Student: The target is a site-specific integrase from Alphaproteobacteria.

Target sequence: MTEEKTTPLRERMIEDMRIRGIGDKAQKGHIRAIKDFAAFLGRSPDTATPEELRAYQLHMTNAGVTPSSFNARIIALRFFFGS

Starting minibinder: SLSEEEVKEMIEEIRDDLKDSRIFLEMLKRNPNYKNKEIGITLAELPKENLLATRDEVKKADVDEDIKERYRSIVEQILEINREMIEILQQ

The two are predicted to dock like this:
């Protein structure tokens, strides 16, 4: 399986966010959100399905993630999947 | 019930969400070629229930009405952005 995601995902996300003008503080929050999602999946986030996103929403709710933190994590995923 | 301090913190956090949502919408308008449109639509739909729930929770708080209106207005702006993202992705 040859995926570009074998390169450091973190470095690519940082560069994409700099190109789009996202500040350093938001960048750190976005990177942490993607890392947490990848931990939930147990594999590369690039392979996620819509059903896994819905499962992740339920997982966050059951784990007590605040609604504000939930929304911020979803926004980070939008940027990740839009790159 | 939420305190005034808690609502003000929520306003600051949701203001950041609005800023990032606007940035993403502008990016999408310039290049609507999202790799997986079904993923994109899902990500635009997911926040709605939490946004509405927090708006209702703030509405019930014993705080100044103008503070409640600030929160409600930002929620409505994010919901509109999310609707617009879905429209773009469904084309």
């Amino acid at each position: 399986m040859t995926e570009e995601k074998t390169t450091p995902l973190r470095e690519r996300m940082i560069e994409d966010m700099r190109i789009r003008g996202i500040g350093d503080k938001a960048q750190k929050g976005h990177i942490r959100a993607i890392k947490d999602f990848a931990a939930f999946l147990g594999r590369s986030p690039d392979t996620a399905t819509p059903e896994e996103l819905r499962a992740y929403q339920l997982h966050m709710t059951n784990a007590g993630v605040t609604p504000s933190s939930f929304n911020a994590r979803i926004i980070a995923l939008r940027f990740f999947f839009g790159s | 019930s939420l305190s005034e301090e808690e609502v003000k913190e929520m306003i600051e956090e949701i203001r950041d969400d609005l800023k990032d949502s606007r940035i993403f919408l502008e990016m999408l308008k310039r290049n609507p070629n999202y790799k997986n449109k079904e993923i994109g639509i899902t990500l635009a739909e997911l926040p709605k229930e939490n946004l509405l729930a927090t708006r209702d929770e703030v509405k019930k708080a014993d705080v100044d009405e103008d503070i409640k209106e600030r929160y409600r207005s930002i929620v409505e702006q994010i919901l509109e952005i999310n609707r617009e993202m879905i429209e773009i992705l469904q084309q």

Every structure and every effect on binding discussed here comes from computation, not from experiment.

What do the binder mutations Thr42Leu, Ala44Gln, Leu51Trp and Asn82Gln do in the first trial?

Tutor: Predicted affinity falls, so the starting design remains our reference, the best so far. On the binder's second helix, Leu42 reaches beyond target Leu53 to Pro50 and Arg54, Gln44 hydrogen-bonds to target Arg78, and Trp51 adds target Ile75. On the third helix, however, Gln82 lacks the old hydrogen bond to Arg78, and Met85 loses touch with that arginine. The losses may outweigh the gains, but no single mutation can be blamed.

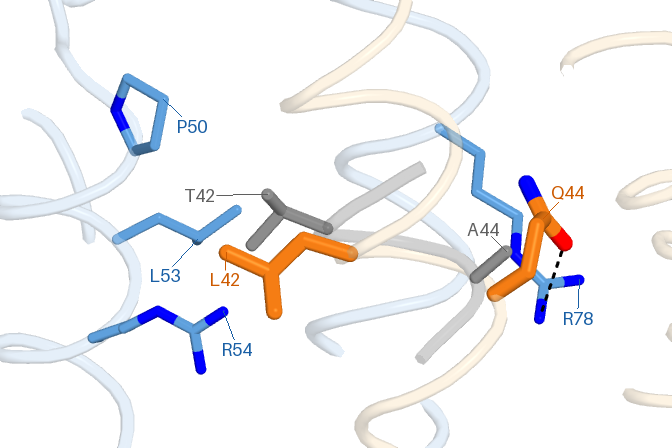
Thr42Leu and Ala44Gln beside target Pro50, Leu53, Arg54 and Arg78, with old side chains gray, new ones orange and target residues blue. Only one of the repeated predictions is pictured each time, with dashes for its possible hydrogen bonds; the description keeps to bonds found in a majority of the models.

Student: What about Leu43Ala with Asn50Asp?

Tutor: This variant is predicted to bind more weakly. Leu43, on the second helix, nestles among target Leu53, Ile74, Leu77, Arg78 and Phe81, whereas alanine reaches only Arg78. Further along, Asp50 keeps target Pro67 but loses Phe70. Leaving a largely hydrophobic patch unfilled is a likely cost, though the aspartate may contribute.

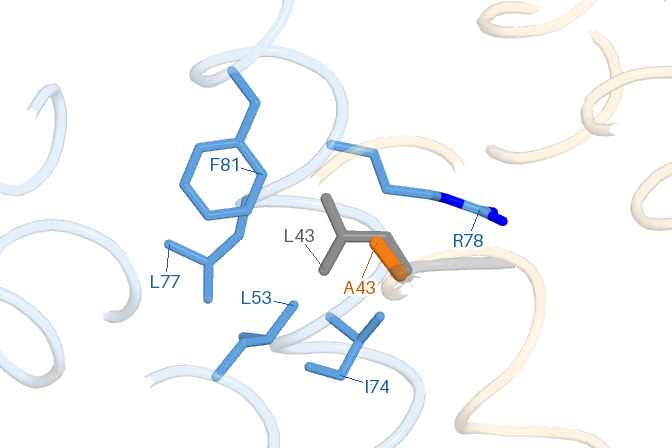
Leu43Ala among target Leu53, Ile74, Leu77, Arg78 and Phe81.

Student: And Ile39Val on its own?

Tutor: Predicted affinity hardly moves, and the reference stays. Near the start of the second helix, valine gives up target Thr49 but still meets Pro50, Leu53 and Phe81. Isoleucine's extra carbon seems dispensable.

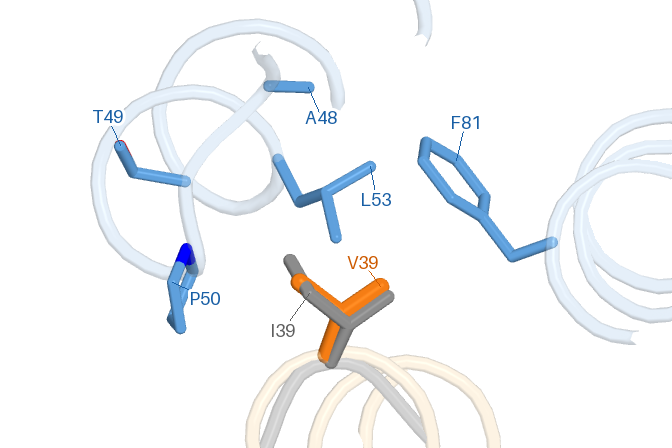
Ile39Val beside target Thr49, Pro50, Leu53 and Phe81.

Student: How do Ser21Gln, Leu46Thr, Pro47Gln and Asn50Trp fare together?

Tutor: Predicted affinity falls sharply. New hydrogen bonds do form: Gln21 on the first helix reaches target Arg78, Gln47 on the second reaches target Asn71 and Arg78, and Trp50 reaches the backbone of target Pro67. But binder positions 42 and 46 both lose target Leu53, Ile23 loses target Phe79, and Leu43 loses its backbone bond to Arg78. The added polar contacts apparently cannot replace that hydrophobic packing.

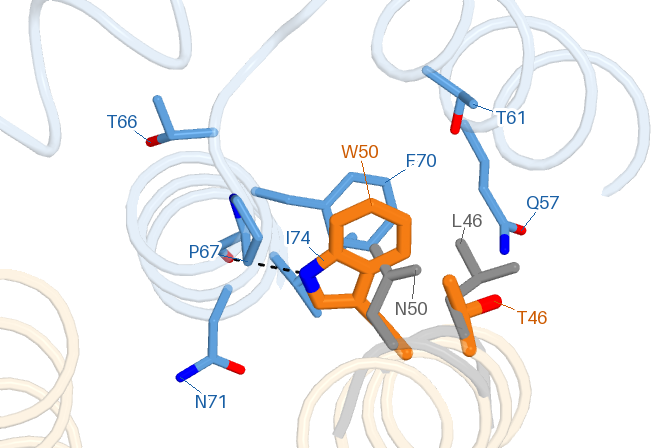
Asn50Trp and Leu46Thr near target Gln57, Pro67, Phe70 and Asn71.

Student: What happens with Ile39Ser and Asn82Asp?

Tutor: Predicted binding is about the same, so neither is kept. Ser39 retains target Phe81 and trades Thr49, Pro50 and Leu53 for a hydrogen bond to the backbone of Ala48. Asp82 turns the hydrogen bond with target Arg78 into a salt bridge. These polar gains may offset the lost packing.

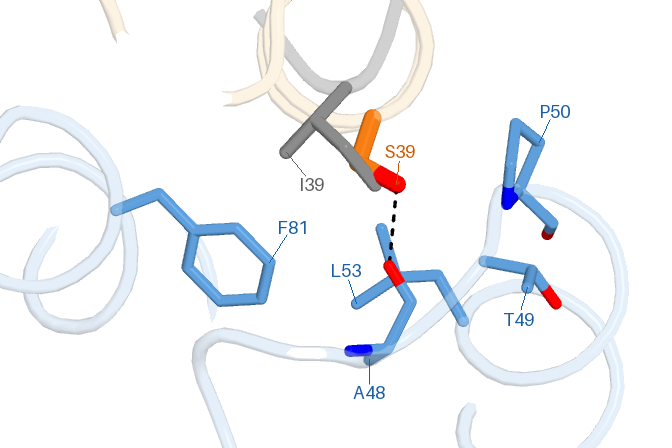
Ile39Ser with target Ala48, Thr49, Pro50, Leu53 and Phe81.

Student: And Glu13Gln with Ser21Ala, both on the first helix?

Tutor: The pair is predicted to bind more weakly. Glu13 hydrogen-bonds to target Ser68, while glutamine only grazes it, perhaps because a neutral amide is a poorer acceptor than a carboxylate. Position 21 has little contact either way, but binder Leu43 and Asn82 also lose their hydrogen bonds to target Arg78, so the cause is not isolated.

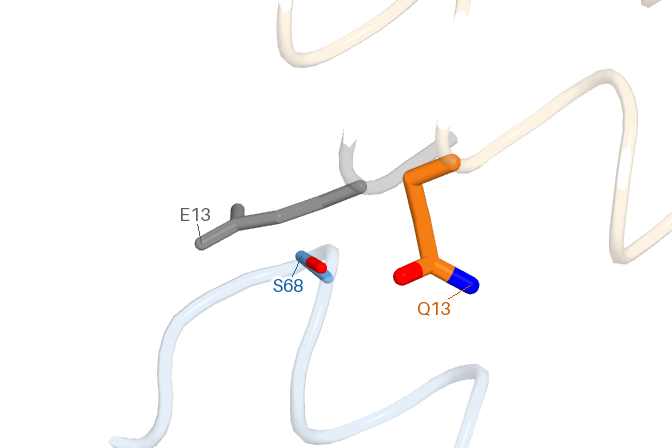
Glu13Gln next to target Ser68.

Student: What does Tyr34Glu do?

Tutor: It lowers predicted affinity. From the loop between the first two helices, Tyr34 lies against target Phe81 and Gly82 and hydrogen-bonds to the backbone of Arg78. Glutamate scarcely reaches this surface, and binder Asn82 loses its bond to Arg78 too. The site seems to suit a broad ring tipped with a hydroxyl.

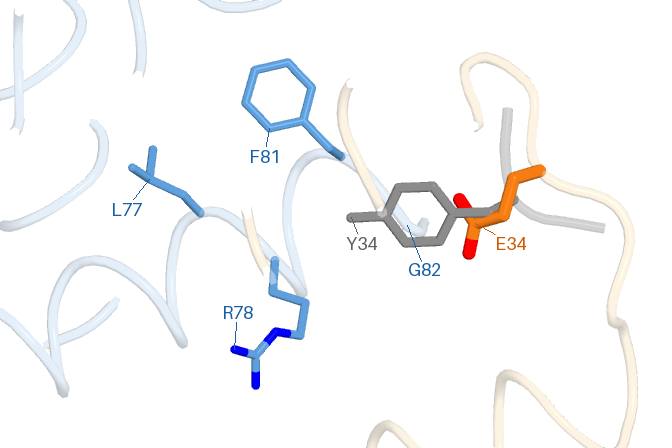
Tyr34Glu near target Leu77, Arg78, Phe81 and Gly82.

Student: How about Asp17His and Lys35Ile?

Tutor: This design is predicted to bind more tightly and becomes the reference. On the first helix, His17 keeps the aspartate's contact with target Ile75 and adds a hydrogen bond to Asn71. In the loop, where lysine has no lasting partner, Ile35 rests on target Phe81 and Gly82. Neighboring Tyr34 shifts, leaving target Arg78 and Phe81 and pairing its backbone with that of Ser83. Either mutation could supply the gain, or both.

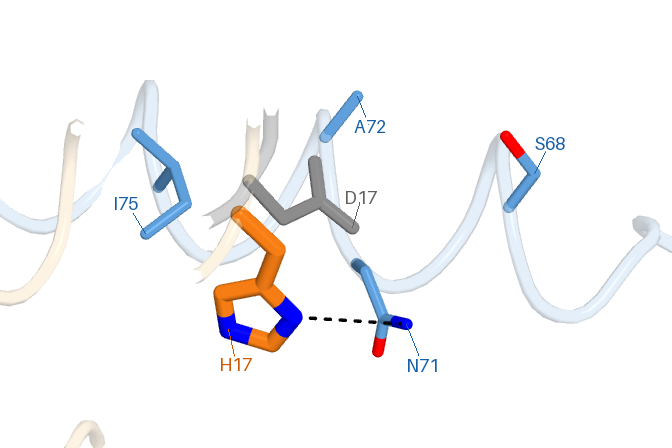
Asp17His beside target Ser68, Asn71, Ala72 and Ile75.

Student: On that reference, what comes of Met27Leu and Asn82Asp?

Tutor: There is no appreciable change in predicted affinity, and neither is carried forward. Position 27, on the first helix, swaps target Arg20 for Phe79. Asp82 again forms a salt bridge with target Arg78 without a net gain, possibly because shedding water from the charges costs about what pairing them returns.

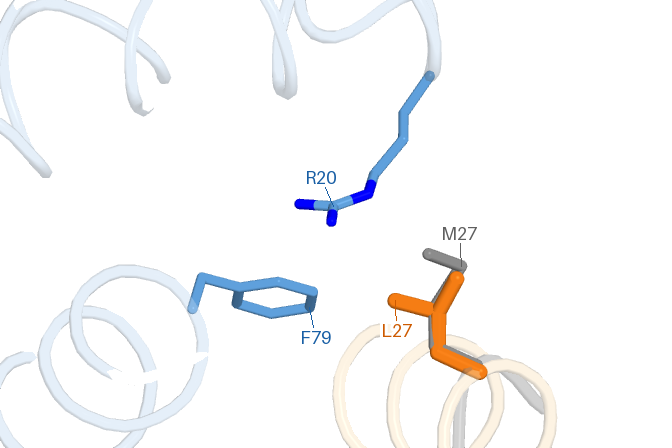
Met27Leu with target Arg20 and Phe79.

Student: What about Tyr34Asp, Ile39Ala, Leu46Tyr and Asn50His?

Tutor: That variant is predicted to bind far more weakly. It cannot be placed reliably on the target, so its contacts are unknown. In the reference, Tyr34 engages target Arg20, Gly82 and Ser83, while Ile39 and Leu46 both cover target Leu53. Shrinking two interface side chains while enlarging two others may spoil the fit.

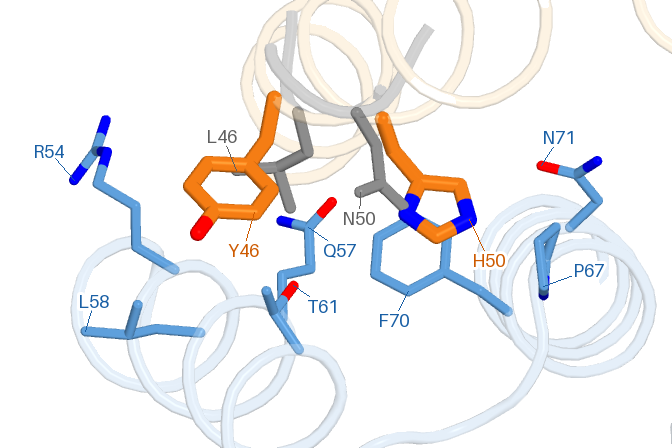
Leu46Tyr and Asn50His with target Arg54, Gln57, Pro67 and Phe70.

Student: And Phe24Leu alone?

Tutor: Predicted affinity stays about level, so the reference keeps phenylalanine. Leucine meets the same target residues from the first helix, Arg78 and Phe79. Elsewhere some contacts are exchanged, with binder Tyr34 losing target Ser83 and binder Leu43 gaining target Phe81. A sizable hydrophobic side chain appears sufficient at 24, even without a ring.

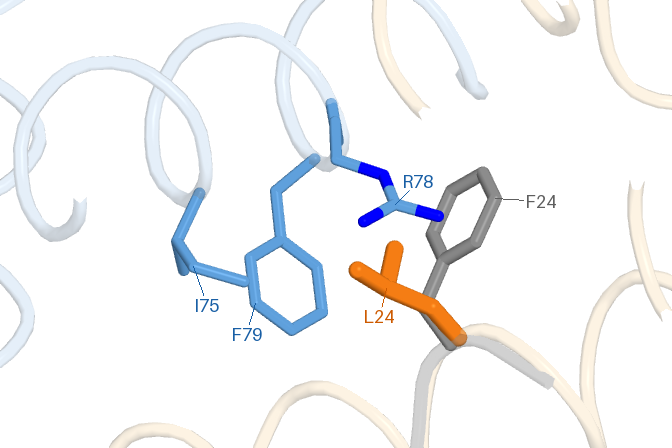
Phe24Leu beside target Ile75, Arg78 and Phe79.

Student: What is the result of Ser21Gln, Thr42Ile, Asn50Phe and Thr54Met?

Tutor: Predicted affinity falls. Gln21 gains target Ile75, Phe50 keeps target Pro67 and Phe70, and Met54, a turn further along the second helix, adds target Ser68. Meanwhile Ile42 loses target Leu53, and His17 no longer lies against target Asn71. The added bulk may disturb neighboring contacts, but no culprit stands out.

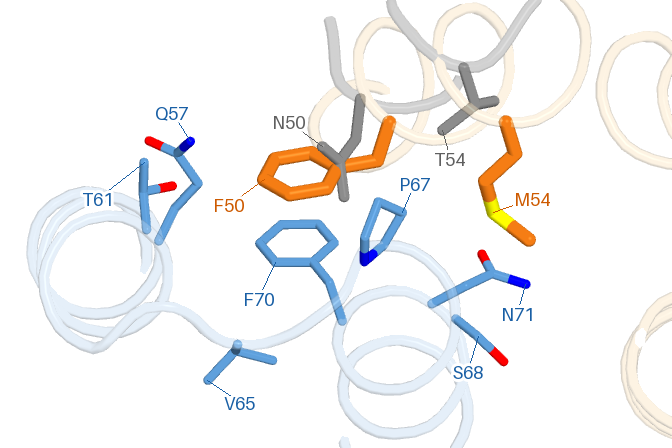
Asn50Phe and Thr54Met near target Pro67, Ser68, Phe70 and Asn71.

Student: How do Phe24Asn and Tyr34Pro fare?

Tutor: They bring a large fall in predicted affinity. Asn24 hydrogen-bonds to target Arg78 but abandons Phe79. Pro34 holds none of tyrosine's contacts with target Arg20, Gly82 and Ser83. Proline also lacks a backbone NH and may reshape the loop, so both mutations plausibly hurt.

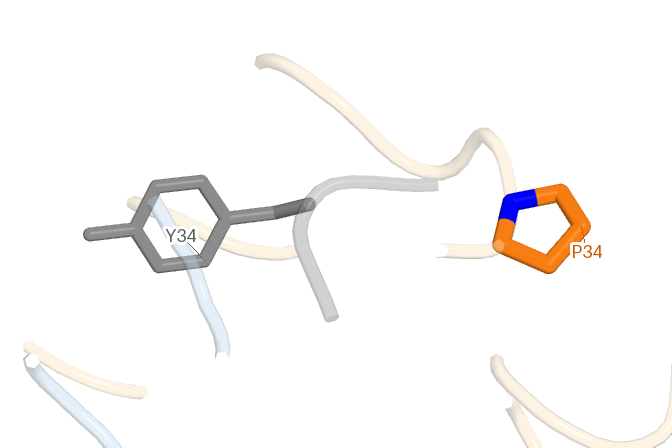
Tyr34Pro, with the old binder laid onto the new pose and no target residue near enough to draw.

Student: What about Phe24Met, Ile39Asn, Leu43Gln and Pro47Lys?

Tutor: The binder is predicted to bind much more weakly, and no trustworthy arrangement of the complex emerges. In the reference, Ile39, Leu43 and Pro47 together cover a nonpolar stretch of the target that includes Leu53, Ile74 and Leu77. Making all three polar or charged probably costs more than the conservative change at 24, though this trial cannot separate them.

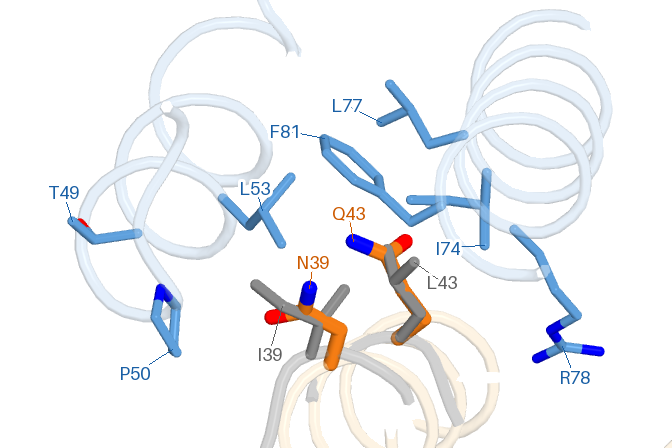
Leu43Gln and Ile39Asn with target Pro50, Leu53, Ile74, Leu77 and Phe81.

Student: And Tyr34His with Leu46Gln?

Tutor: Predicted affinity drops steeply. His34 hydrogen-bonds to the backbone of target Gly82 but loses Arg20 and Ser83. Gln46 hydrogen-bonds to target Gln57 and the backbone of Leu53, yet gives up leucine's packing against Leu53 and Arg54. Here too, hydrogen bonds seem a poor exchange for well-fitted bulk.

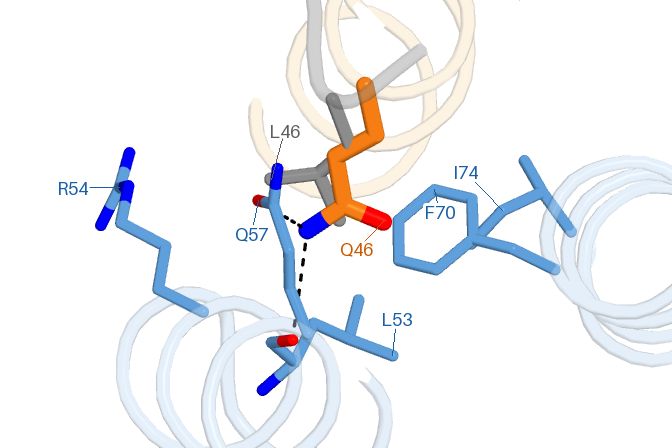
Leu46Gln among target Leu53, Arg54, Gln57, Phe70 and Ile74.

Student: What does Met27Ala do?

Tutor: Predicted affinity rises, and Ala27 joins His17 and Ile35 in the reference. Alanine still touches target Arg20. Along the same helix, His17 gains target Ser68 and Ala72, and Asp20 gains a hydrogen bond to target His30. A small side chain may let this helix settle better, which would fit the lack of gain in the trial with leucine here.

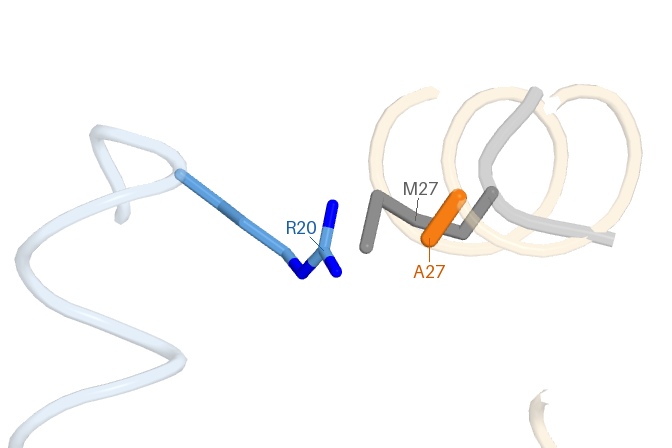
Met27Ala next to target Arg20.

Student: How about Glu13His?

Tutor: It is predicted to bind more weakly. Histidine still touches target Ser68, but without the hydrogen bond, and the contacts just gained by binder His17 and Asp20 disappear. Together with the glutamine trial, this suggests that glutamate's bond helps position the first helix.

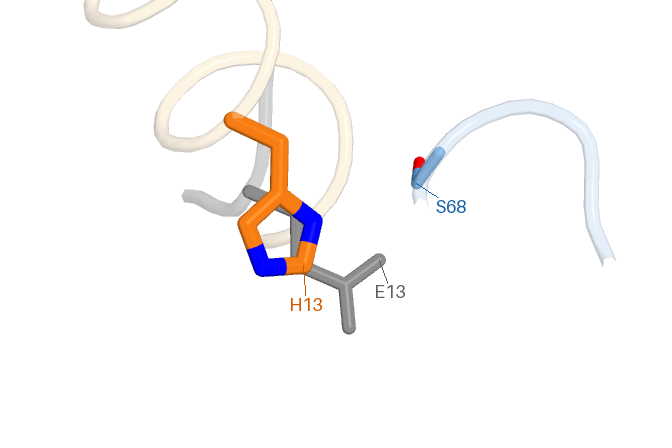
Glu13His next to target Ser68.

Student: What comes of Asp20Glu, Arg30Glu, Asn50Val and Thr54Ser?

Tutor: The design is predicted to bind more tightly, and all four are kept. On the first helix, the longer Glu20 holds the bond to target His30 while reaching Ile75. Binder Arg30 has no stable partner, whereas Glu30 forms a salt bridge with target Arg20, replacing a like charge with an opposite one. Val50 sheds hydrogen bonds to target Pro67 and Asn71 but stays against nonpolar Pro67 and Phe70, and Ser54 keeps Pro67. The salt bridge is an appealing explanation, but the credit belongs to the group.

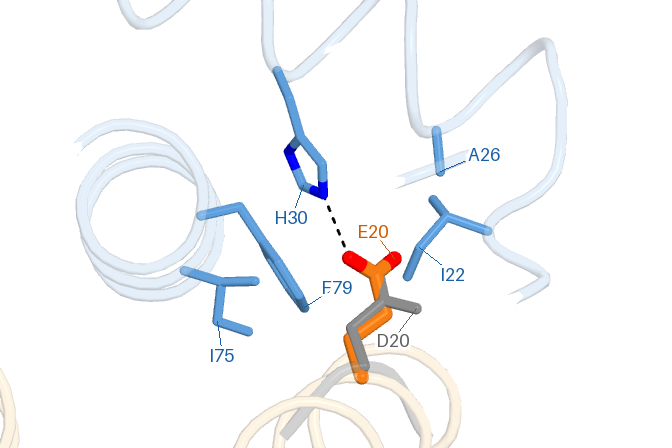
Asp20Glu near target Ile22, Ala26, His30, Ile75 and Phe79.

Student: Which design is best overall?

Tutor: This one, which is predicted to bind far more tightly than the start and has a confidently modelled interface. It carries Asp17His, Asp20Glu, Met27Ala, Arg30Glu, Lys35Ile, Asn50Val and Thr54Ser.

Final sequence: SLSEEEVKEMIEEIRDHLKESRIFLEALKENPNYINKEIGITLAELPKEVLLASRDEVKKADVDEDIKERYRSIVEQILEINREMIEILQQ

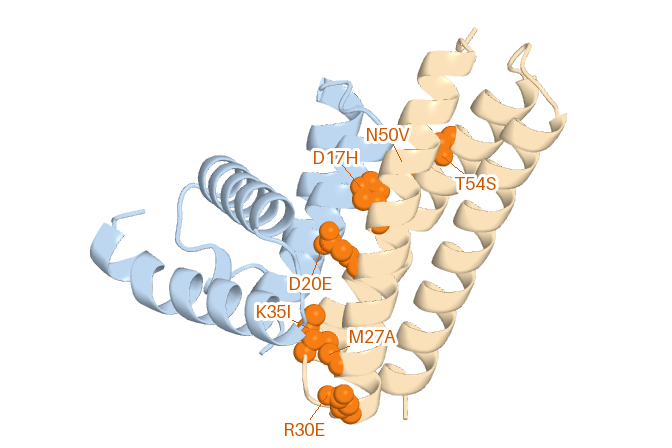
The final complex, with the target pale blue, the binder pale orange and side chains that differ from the start as orange spheres.

Student: So what does this target want from a binder?

Tutor: The predictions favor a nonpolar face on the second helix, with Leu43, Leu46 and Pro47 covering the patch around target Leu53 and Ile74, although that evidence comes from combined mutations. Position 39 is more forgiving. In the loop they favor Tyr34, since every variant replacing it fares worse, with Ile35 against target Phe81.

On the first helix, they favor Glu13 bonded to target Ser68, phenylalanine or leucine at 24 against target Phe79, and a small alanine at 27. His17, Glu20 and Glu30 provide polar partners for target Asn71, His30 and Arg20, respectively, though none is tested alone.

The predictions argue against making the central leucines small or polar, even in return for hydrogen bonds. They also suggest caution with large rings at 50, which appear only in combinations that fare worse, while compact valine is accommodated. Polar contacts look most useful when the hydrophobic center stays intact.